Interviewer: The target is a helix-turn-helix transcriptional regulator from an Acidobacteriota bacterium: MKHIQDYYAALLGEFEQVVLLSLLRLGNGTFGAAIRRDIQERIGRELPVSVVYVTLTRMEKKGFVKSYVGEPTKKRGGRRRRHYLIDTPGEHALGRSYRALRRMSEGLEDRLALL

The starting antibody Fv, numbered sequentially along each chain, is: VH: DVQLQESGPSLVKPSQTLSLTCSVTGDSITNGVWSWIRKFPGNRLEYMGYVMDDGSAGYNPSLKSRISITRDTSKNQYYLDLNSVTTEDTATYYCANSRLEYWGQGTLVTVSA VL: DIVLTQSPATLSVTPGNSVSLSCRASQSVGPDLHWYQQKSHESPRLLIKFANQLESGIPSRFSGSGSGTDFTLSINSVETEDFGMYFCQQDLKFPHTFGGGTKLEIK

Predicted starting complex, target first:
């Protein structure tokens, strides 16, 4: 007998999905400021810097995201940046959550477009 | 100090199911993603698949119809089942976390009539 | 599947000398290339992650370089404990794949 939390734990939270989608769009090895900017531009919502980093850290512990310290650049005065990538389990989880929402939306597309 | 240890039979007959257990200590298997890898004679390594904390799994397409990876969180163990084995499945089998940082000792499984 | 080709297949070296091992990917893996050592009767051991980041506890004589499709593992002043197999591994795209390995042996 499955606990109800087990069912809900199988789906990503809404902001987790948004961050993972941004990682897919931006490609290999991006940093938190770029992710934040992408999300703000696309959904028109201002985000605290800390929310993006907290979410990335949590997803890294879950195995959905991986990170590494990038090479220094002249633009940043030689400072290294932490770069983030979606990991295979994150892609798996994102696909599942995306398909679940899409299936629940079947037949409602016209109504949703008017909201 | 995460430790992984494989257990199961060392000899399996062709057409049978190869079943292995990975016992994990030092961390809960609900804290991440766990995988199986095998090494064939001749030093070829193959990533077989993984199981996530919610029990869902991803499989190498080369094994998709034959492989199952499951887990039991109450025992802190996860499992490999490989169906319909042939002599080509003779290999050393390893369990590891998904990022391949921690590996079990490996167990040699021979498939022979 | 992304194919990783390691060369040479076998490398004979006198302790104290330095060596470089090559890994070439059939398509770009960005920085997502990792190096493992496996000695006889042991499990693989992570040496280098993300092409050039030394894993904790690994001697500084090991280093990695490259990105995209061409990667190199370097060992400065090889010690007798370094002999064994070396594998590269990519986990950018599933299924994750390994190179065929380079055997490092005493000359």
């Amino acid at each position: 007998m499955k606990h109800i939390q087990d069912y809900y734990a199988a789906l990503l939270g809404e902001f987790e999905q948004v961050v993972l989608l941004s990682l897919l769009r931006l490609g290999n090895g991006t940093f938190g400021a770029a992710i934040r900017r992408d999300i703000q531009e696309r959904i028109g919502r201002e985000l605290p810097v800390s929310v993006v980093y907290v979410t990335l850290t949590r997803m890294e512990k879950k195995g959905f995201v991986k990170s590494y310290v990038g090479e220094p650049t002249k633009k940043r005065g030689g400072r290294r940046r932490r770069h983030y990538l979606i990991d295979t389990p994150g892609e798996h989880a994102l696909g599942r959550s995306y398909r679940a929402l899409r299936r629940m939306s079947e037949g409602l597309e016209d109504r949703l477009a008017l909201l | 100090d995460v430790q992984l240890q494989e257990s199961g039979p060392s000899l399996v007959k062709p057409s049978q199911t190869l079943s292995l257990t990975c016992s994990v200590t030092g961390d809960s298997i609900t804290n991440g993603v766990w995988s199986w890898i095998r090494k064939f004679p001749g030093n070829r390594l193959e990533y077989m698949g993984y199981v996530m904390d919610d029990g869902s799994a991803g499989y190498n397409p080369s094994l998709k119809s034959r492989i199952s990876i499951t887990r039991d969180t109450s025992k802190n163990q996860y499992y490999l089942d490989l169906n319909s084995v042939t002599t080509e499945d003779t290999a050393t089998y390893y369990c590891a976390n998904s990022r391949l940082e921690y590996w079990g000792q490996g167990t040699l499984v021979t498939v022979s009539a | 599947d992304i194919v990783l080709t390691q060369s040479p297949a076998t490398l004979s070296v006198t302790p104290g000398n330095s060596v470089s091992l090559s890994c070439r990917a059939s398509q770009s893996v960005g920085p997502d290339l990792h190096w493992y050592q496996q000695k006889s009767h042991e499990s693989p051991r992570l040496l280098i992650k993300f092409a050039n980041q030394l894993e904790s506890g690994i001697p500084s004589r090991f280093s990695g370089s490259g990105s995209g499709t061409d990667f190199t593992l370097s060992i400065n002043s090889v010690e007798t404990e370094d002999f064994g197999m070396y594998f590269c591994q990519q986990d950018l795209k599933f299924p994750h794949t390994f190179g065929g390995g380079t055997k490092l042996e005493i000359k």

Where does it sit?

Designer: The heavy chain meets the target's helical T88, P89, H92 and R96, while the light chain lies along its K66 to V69 strand. Every structure and binding effect here is computed rather than measured. Each variant is compared with the working design, the best so far.

Interviewer: What does heavy-chain D53M do?

Designer: It is predicted to improve binding, and joins the working design. This CDR-H2 aspartate has no lasting contact, whereas methionine rests against target A9, A10 and F64. A flexible, nonpolar side chain probably suits that greasy patch better than a charge.

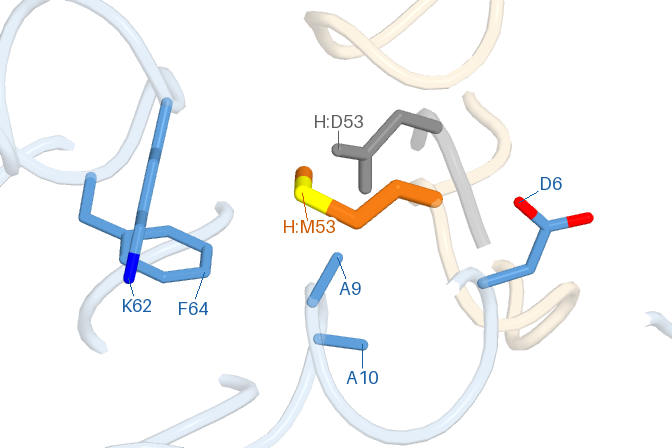
Heavy-chain D53M near target A9, A10 and F64, with the old side chain gray, the new one orange and target residues blue. Dashes in these pictures mark polar contacts in a single prediction; a bond that most other predictions lack is treated as absent in the text.

Interviewer: And heavy-chain G55I, in the same loop?

Designer: It is predicted to impair binding severely. The glycine makes no stable contact, yet isoleucine leaves no reliable model of the complex. Contacts don't explain this; perhaps the loop needs glycine's backbone freedom.

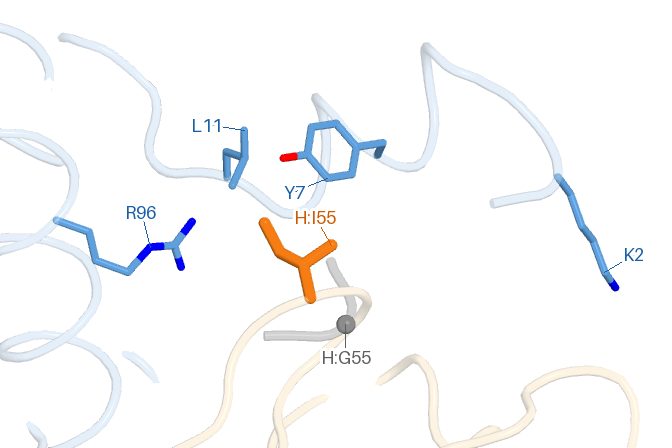
Heavy-chain G55I with target Y7, L11 and R96.

Interviewer: How about heavy-chain Y50N?

Designer: This edit is predicted to impair binding greatly. The CDR-H2 tyrosine lies against target T88 and P89 and hydrogen-bonds to H92. With asparagine the antibody cannot be placed with confidence, plausibly because a short amide lacks the ring's surface and reach.

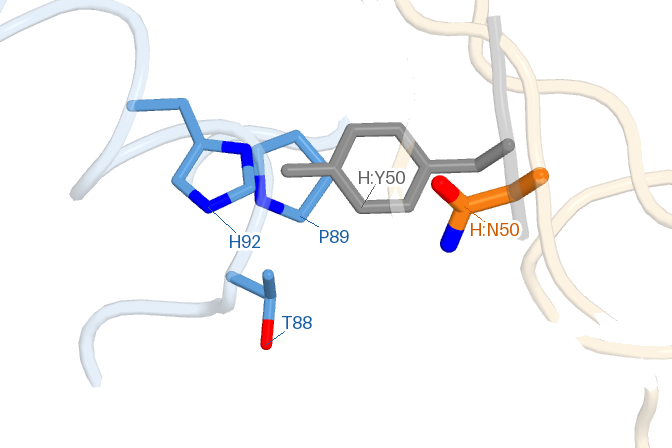
Heavy-chain Y50N with target T88, P89 and H92.

Interviewer: What about light-chain P31E+D91S+F94I?

Designer: Together they are predicted to impair binding sharply. In the working design, P31 in CDR-L1 touches target Y68, while in CDR-L3, D91 forms a salt bridge with target K66 and F94 covers target T88. The variant's placement is uncertain, and no single edit can be blamed.

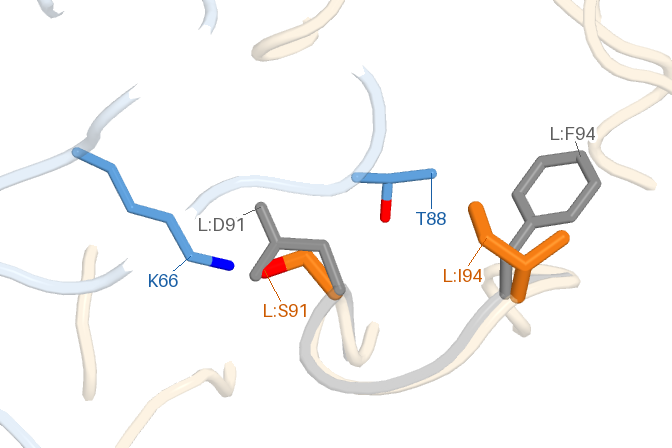
Light-chain D91S+F94I, laid onto the earlier design's pose, with target K66 and T88.

Interviewer: And heavy-chain Y50F+G55L with light-chain F50M?

Designer: That set is predicted to impair binding heavily, with no trustworthy pose. It removes the hydroxyl that bonds to target H92, and the CDR-L2 ring lying over target K66, S67 and Y68. It also replaces heavy-chain G55 again, which might be damaging enough alone.

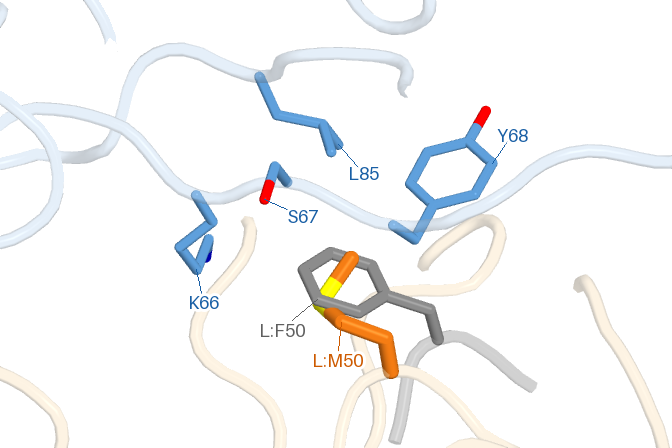
Light-chain F50M with target K66, S67 and Y68.

Interviewer: What happens with heavy-chain M53W and light-chain F94Y+H96Y?

Designer: They are predicted to impair binding drastically. Larger aromatics replace the methionine on the target's A9, A10 and F64 patch and two CDR-L3 residues at target T88, where the histidine makes a hydrogen bond. Crowding is possible, but without a dependable pose that remains a guess.

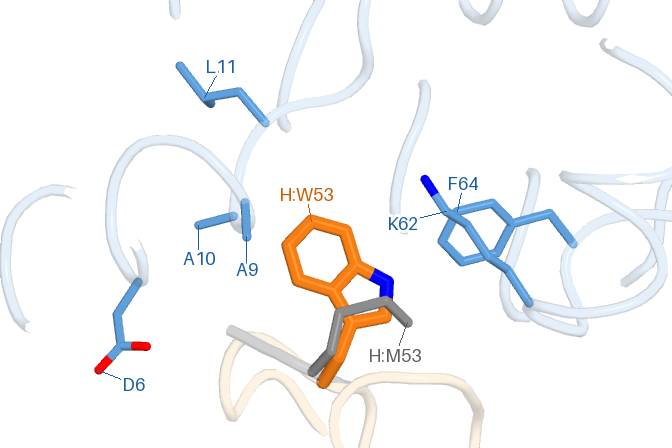
Heavy-chain M53W with target A9, A10 and F64.

Interviewer: And light-chain F50S?

Designer: It is predicted to impair binding. Phenylalanine spreads across target K66, S67 and Y68, while serine only grazes the last two. Heavy-chain R99 gains contact with target E60, apparently too little to compensate. The strand seems to favor a broad nonpolar partner.

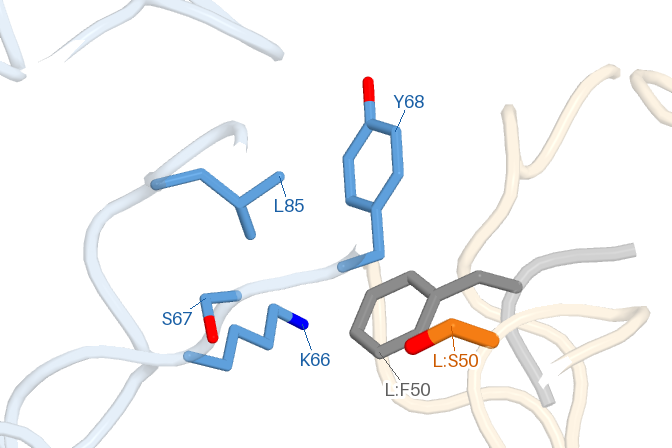
Light-chain F50S with target K66, S67 and Y68.

Interviewer: What of heavy-chain M52W with light-chain D32Y?

Designer: The pair is predicted to impair binding severely. The CDR-H2 methionine fits against target P89 and H92, and the CDR-L1 aspartate pairs with target K66. Either bulky replacement might clash, but the modelled complex is too uncertain to say.

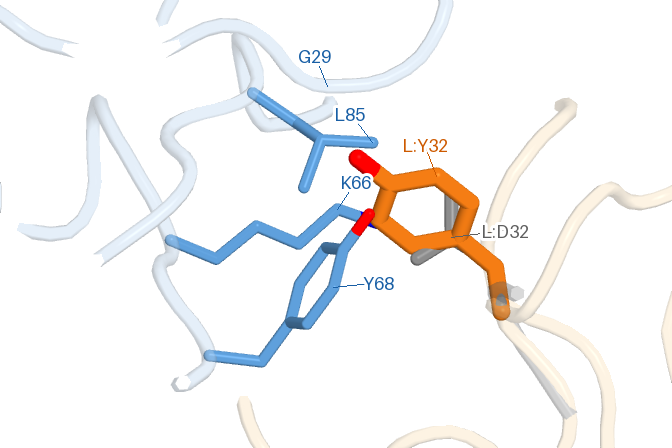
Light-chain D32Y, laid onto the earlier design's pose, with target K66, Y68 and L85.

Interviewer: And light-chain D32P+D91N?

Designer: This variant is predicted to improve binding and becomes the working design. Both salt bridges to target K66 go. Instead, proline nestles against target K66 and L85, while asparagine hydrogen-bonds to K66, keeps the backbone bond, and removes a negative charge beside target D87. Heavy-chain Y50 and S56 gain contacts with target H92, though light-chain Q53 stops leaning on target Y68. Either better packing or reduced repulsion could be responsible.

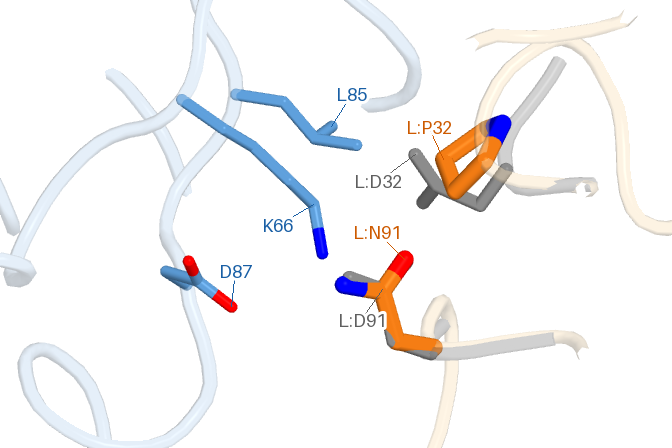
Light-chain D32P+D91N with target K66, L85 and D87.

Interviewer: How does heavy-chain M52A+R99N fare?

Designer: It is predicted to impair binding. Methionine now reaches target L11, P89 and H92, whereas alanine merely brushes P89. In CDR-H3, arginine bonds to the backbone of target E60 and V65 and pairs with D87; asparagine holds none of these. The antibody shifts, and heavy-chain D54 loses its salt bridge with target R96. Lost reach at either position could explain the result.

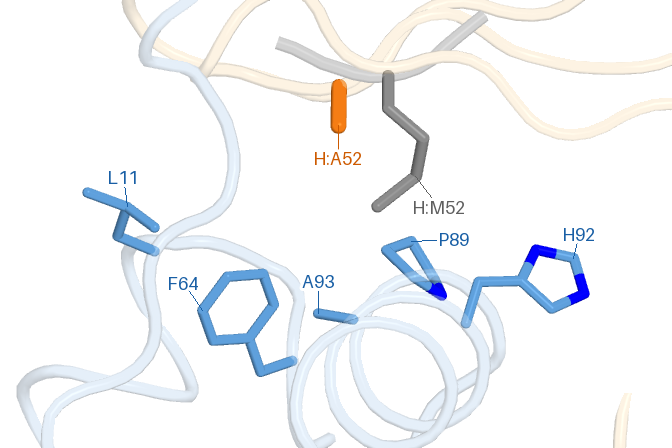
Heavy-chain M52A with target L11, P89 and H92.

Interviewer: And heavy-chain V33L, in CDR-H1?

Designer: Though chemically modest, it is predicted to impair binding greatly. Valine sits against target P89, and leucine yields no convincing pose. I infer that there is little room for a longer side chain.

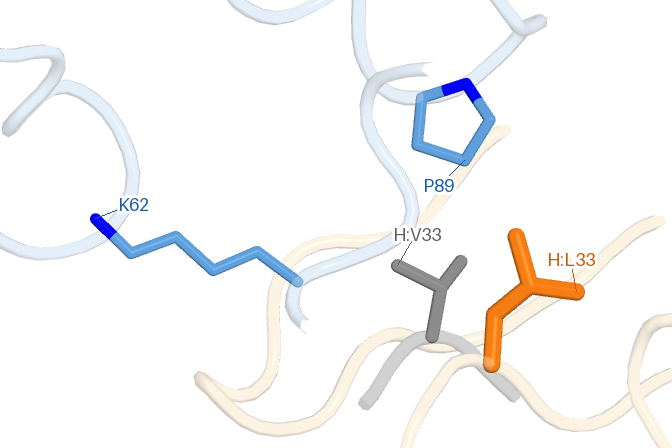
Heavy-chain V33L with target K62 and P89.

Interviewer: What about heavy-chain S56I+R99N with light-chain F94R?

Designer: These are predicted to impair binding sharply. They remove the CDR-H2 serine's hydrogen bond to target H92, the arginine's polar network and the ring on target T88. No reliable arrangement emerges, and their effects cannot be separated.

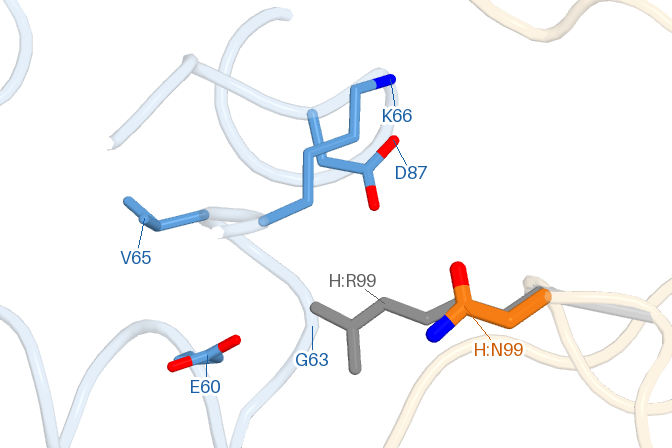
Heavy-chain R99N, laid onto the earlier design's pose, with target E60, V65 and D87.

Interviewer: What does the reversion, light-chain N91D, do?

Designer: It is predicted to leave binding essentially unchanged, so asparagine stays. Aspartate restores the salt bridge with target K66 but also the like charge near D87, and these may cancel. That suggests light-chain D32P supplies most of that pair's benefit.

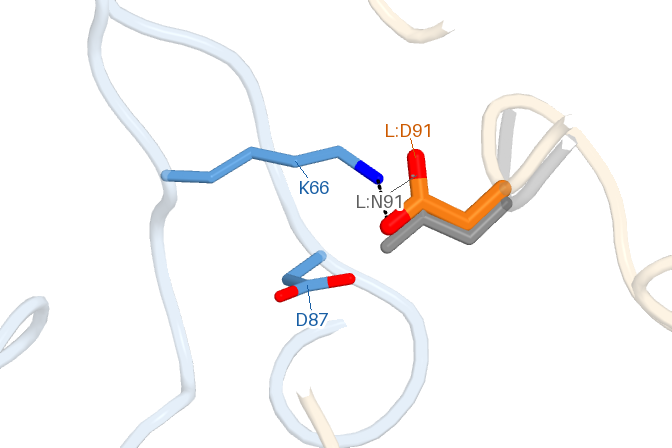
Light-chain N91D with target K66 and D87.

Interviewer: And light-chain N91T?

Designer: Threonine is predicted to impair binding. It keeps both hydrogen bonds to target K66, but light-chain P32 loses contact with that lysine, and heavy-chain Y50 and S56 trade contacts with target H92 for P89 and R96. Threonine branches next to the backbone, unlike asparagine or aspartate, which may disturb the fit.

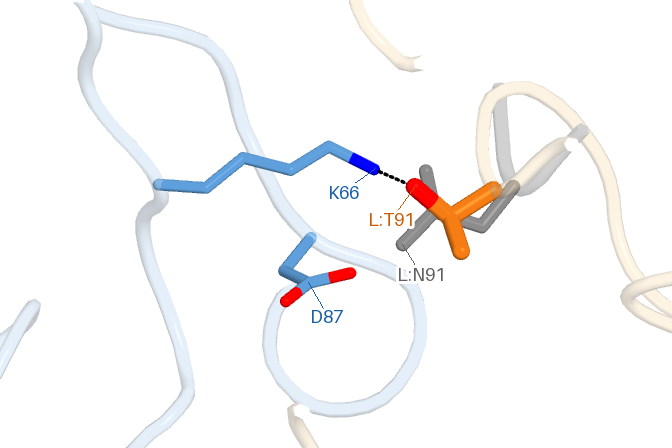
Light-chain N91T with target K66 and D87.

Interviewer: How about heavy-chain G32Q?

Designer: It is predicted to improve binding, and is carried forward. This CDR-H1 glycine has no persistent contact, while glutamine lies along target K62. Neighboring heavy-chain V33 gains a backbone-to-backbone hydrogen bond with K62 and touches target F64. The closer fit seems to outweigh lost hydrogen bonds from heavy-chain S56 to target H92 and heavy-chain R99 to target V65.

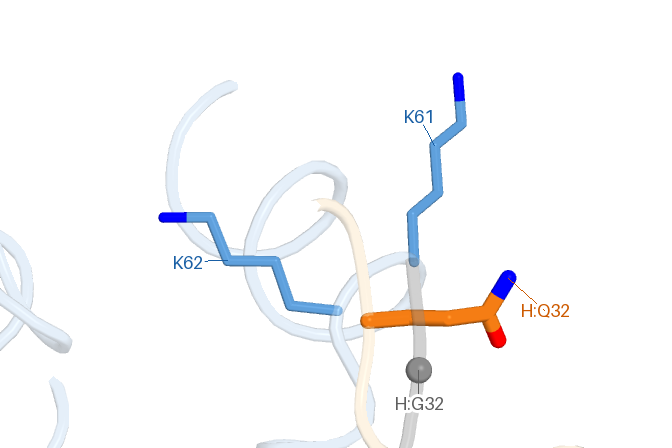
Heavy-chain G32Q with target K61 and K62.

Interviewer: And heavy-chain N31S+S98Y with light-chain H96K?

Designer: The combination is predicted to improve binding, so all three are kept. In CDR-H3, serine scarcely reaches target G63, whereas tyrosine fits against G63, D87 and P89 and hydrogen-bonds to D87. Heavy-chain position 31 stays peripheral, and the light-chain lysine loses the histidine's faint contacts. Light-chain N91 gains a bond to target D87 but packs less against K66, and heavy-chain R99 loses a bond to the target's K61 backbone. Tyrosine is the likeliest contributor, though no variant isolates it.

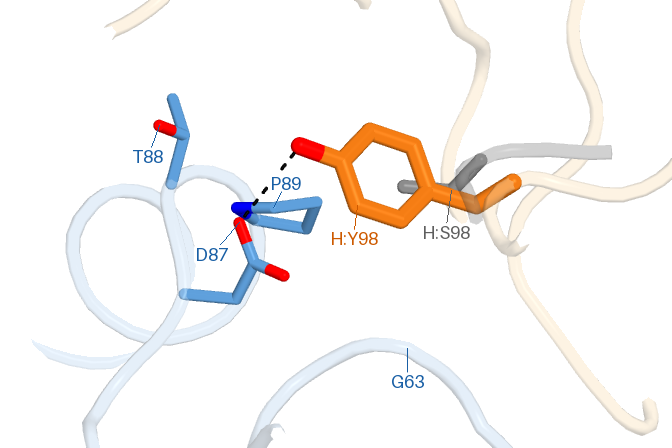
Heavy-chain S98Y with target G63, D87 and P89.

Interviewer: Which design comes out best overall?

Designer: That last one, with heavy-chain N31S+G32Q+D53M+S98Y and light-chain D32P+D91N+H96K. It is predicted to bind far better than the start, with a confidently modelled interface.

Its sequence is: VH: DVQLQESGPSLVKPSQTLSLTCSVTGDSITSQVWSWIRKFPGNRLEYMGYVMMDGSAGYNPSLKSRISITRDTSKNQYYLDLNSVTTEDTATYYCANYRLEYWGQGTLVTVSA VL: DIVLTQSPATLSVTPGNSVSLSCRASQSVGPPLHWYQQKSHESPRLLIKFANQLESGIPSRFSGSGSGTDFTLSINSVETEDFGMYFCQQNLKFPKTFGGGTKLEIK

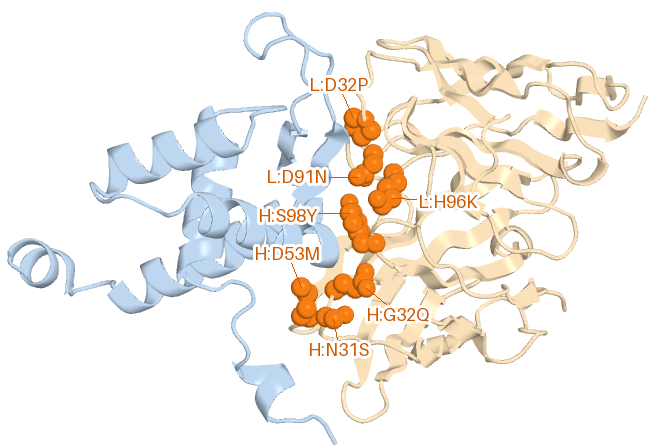
The whole final complex, with the target pale blue, the binder pale orange and side chains that differ from the start as orange spheres.

Interviewer: What does this target want from a binder?

Designer: The predictions favor closely fitted packing with a few polar anchors. Around target P89 and H92, that means heavy-chain V33, Y50 and M52: a compact branch, a hydrogen-bonding ring and a flexible nonpolar chain. Near target K62 and F64, they favor heavy-chain Q32 and M53. Heavy-chain D54 pairs with target R96, R99 reaches the target's E60 backbone, and Y98 appears to suit target D87.

Along the target's strand, they favor an aromatic at light-chain 50, probably proline at 32, and asparagine or aspartate at 91; salt bridges to target K66 seem dispensable. They argue against lengthening heavy-chain V33, putting bulk at heavy-chain G55, swapping either chain's ring at position 50 for a small polar residue, or placing threonine at light-chain 91.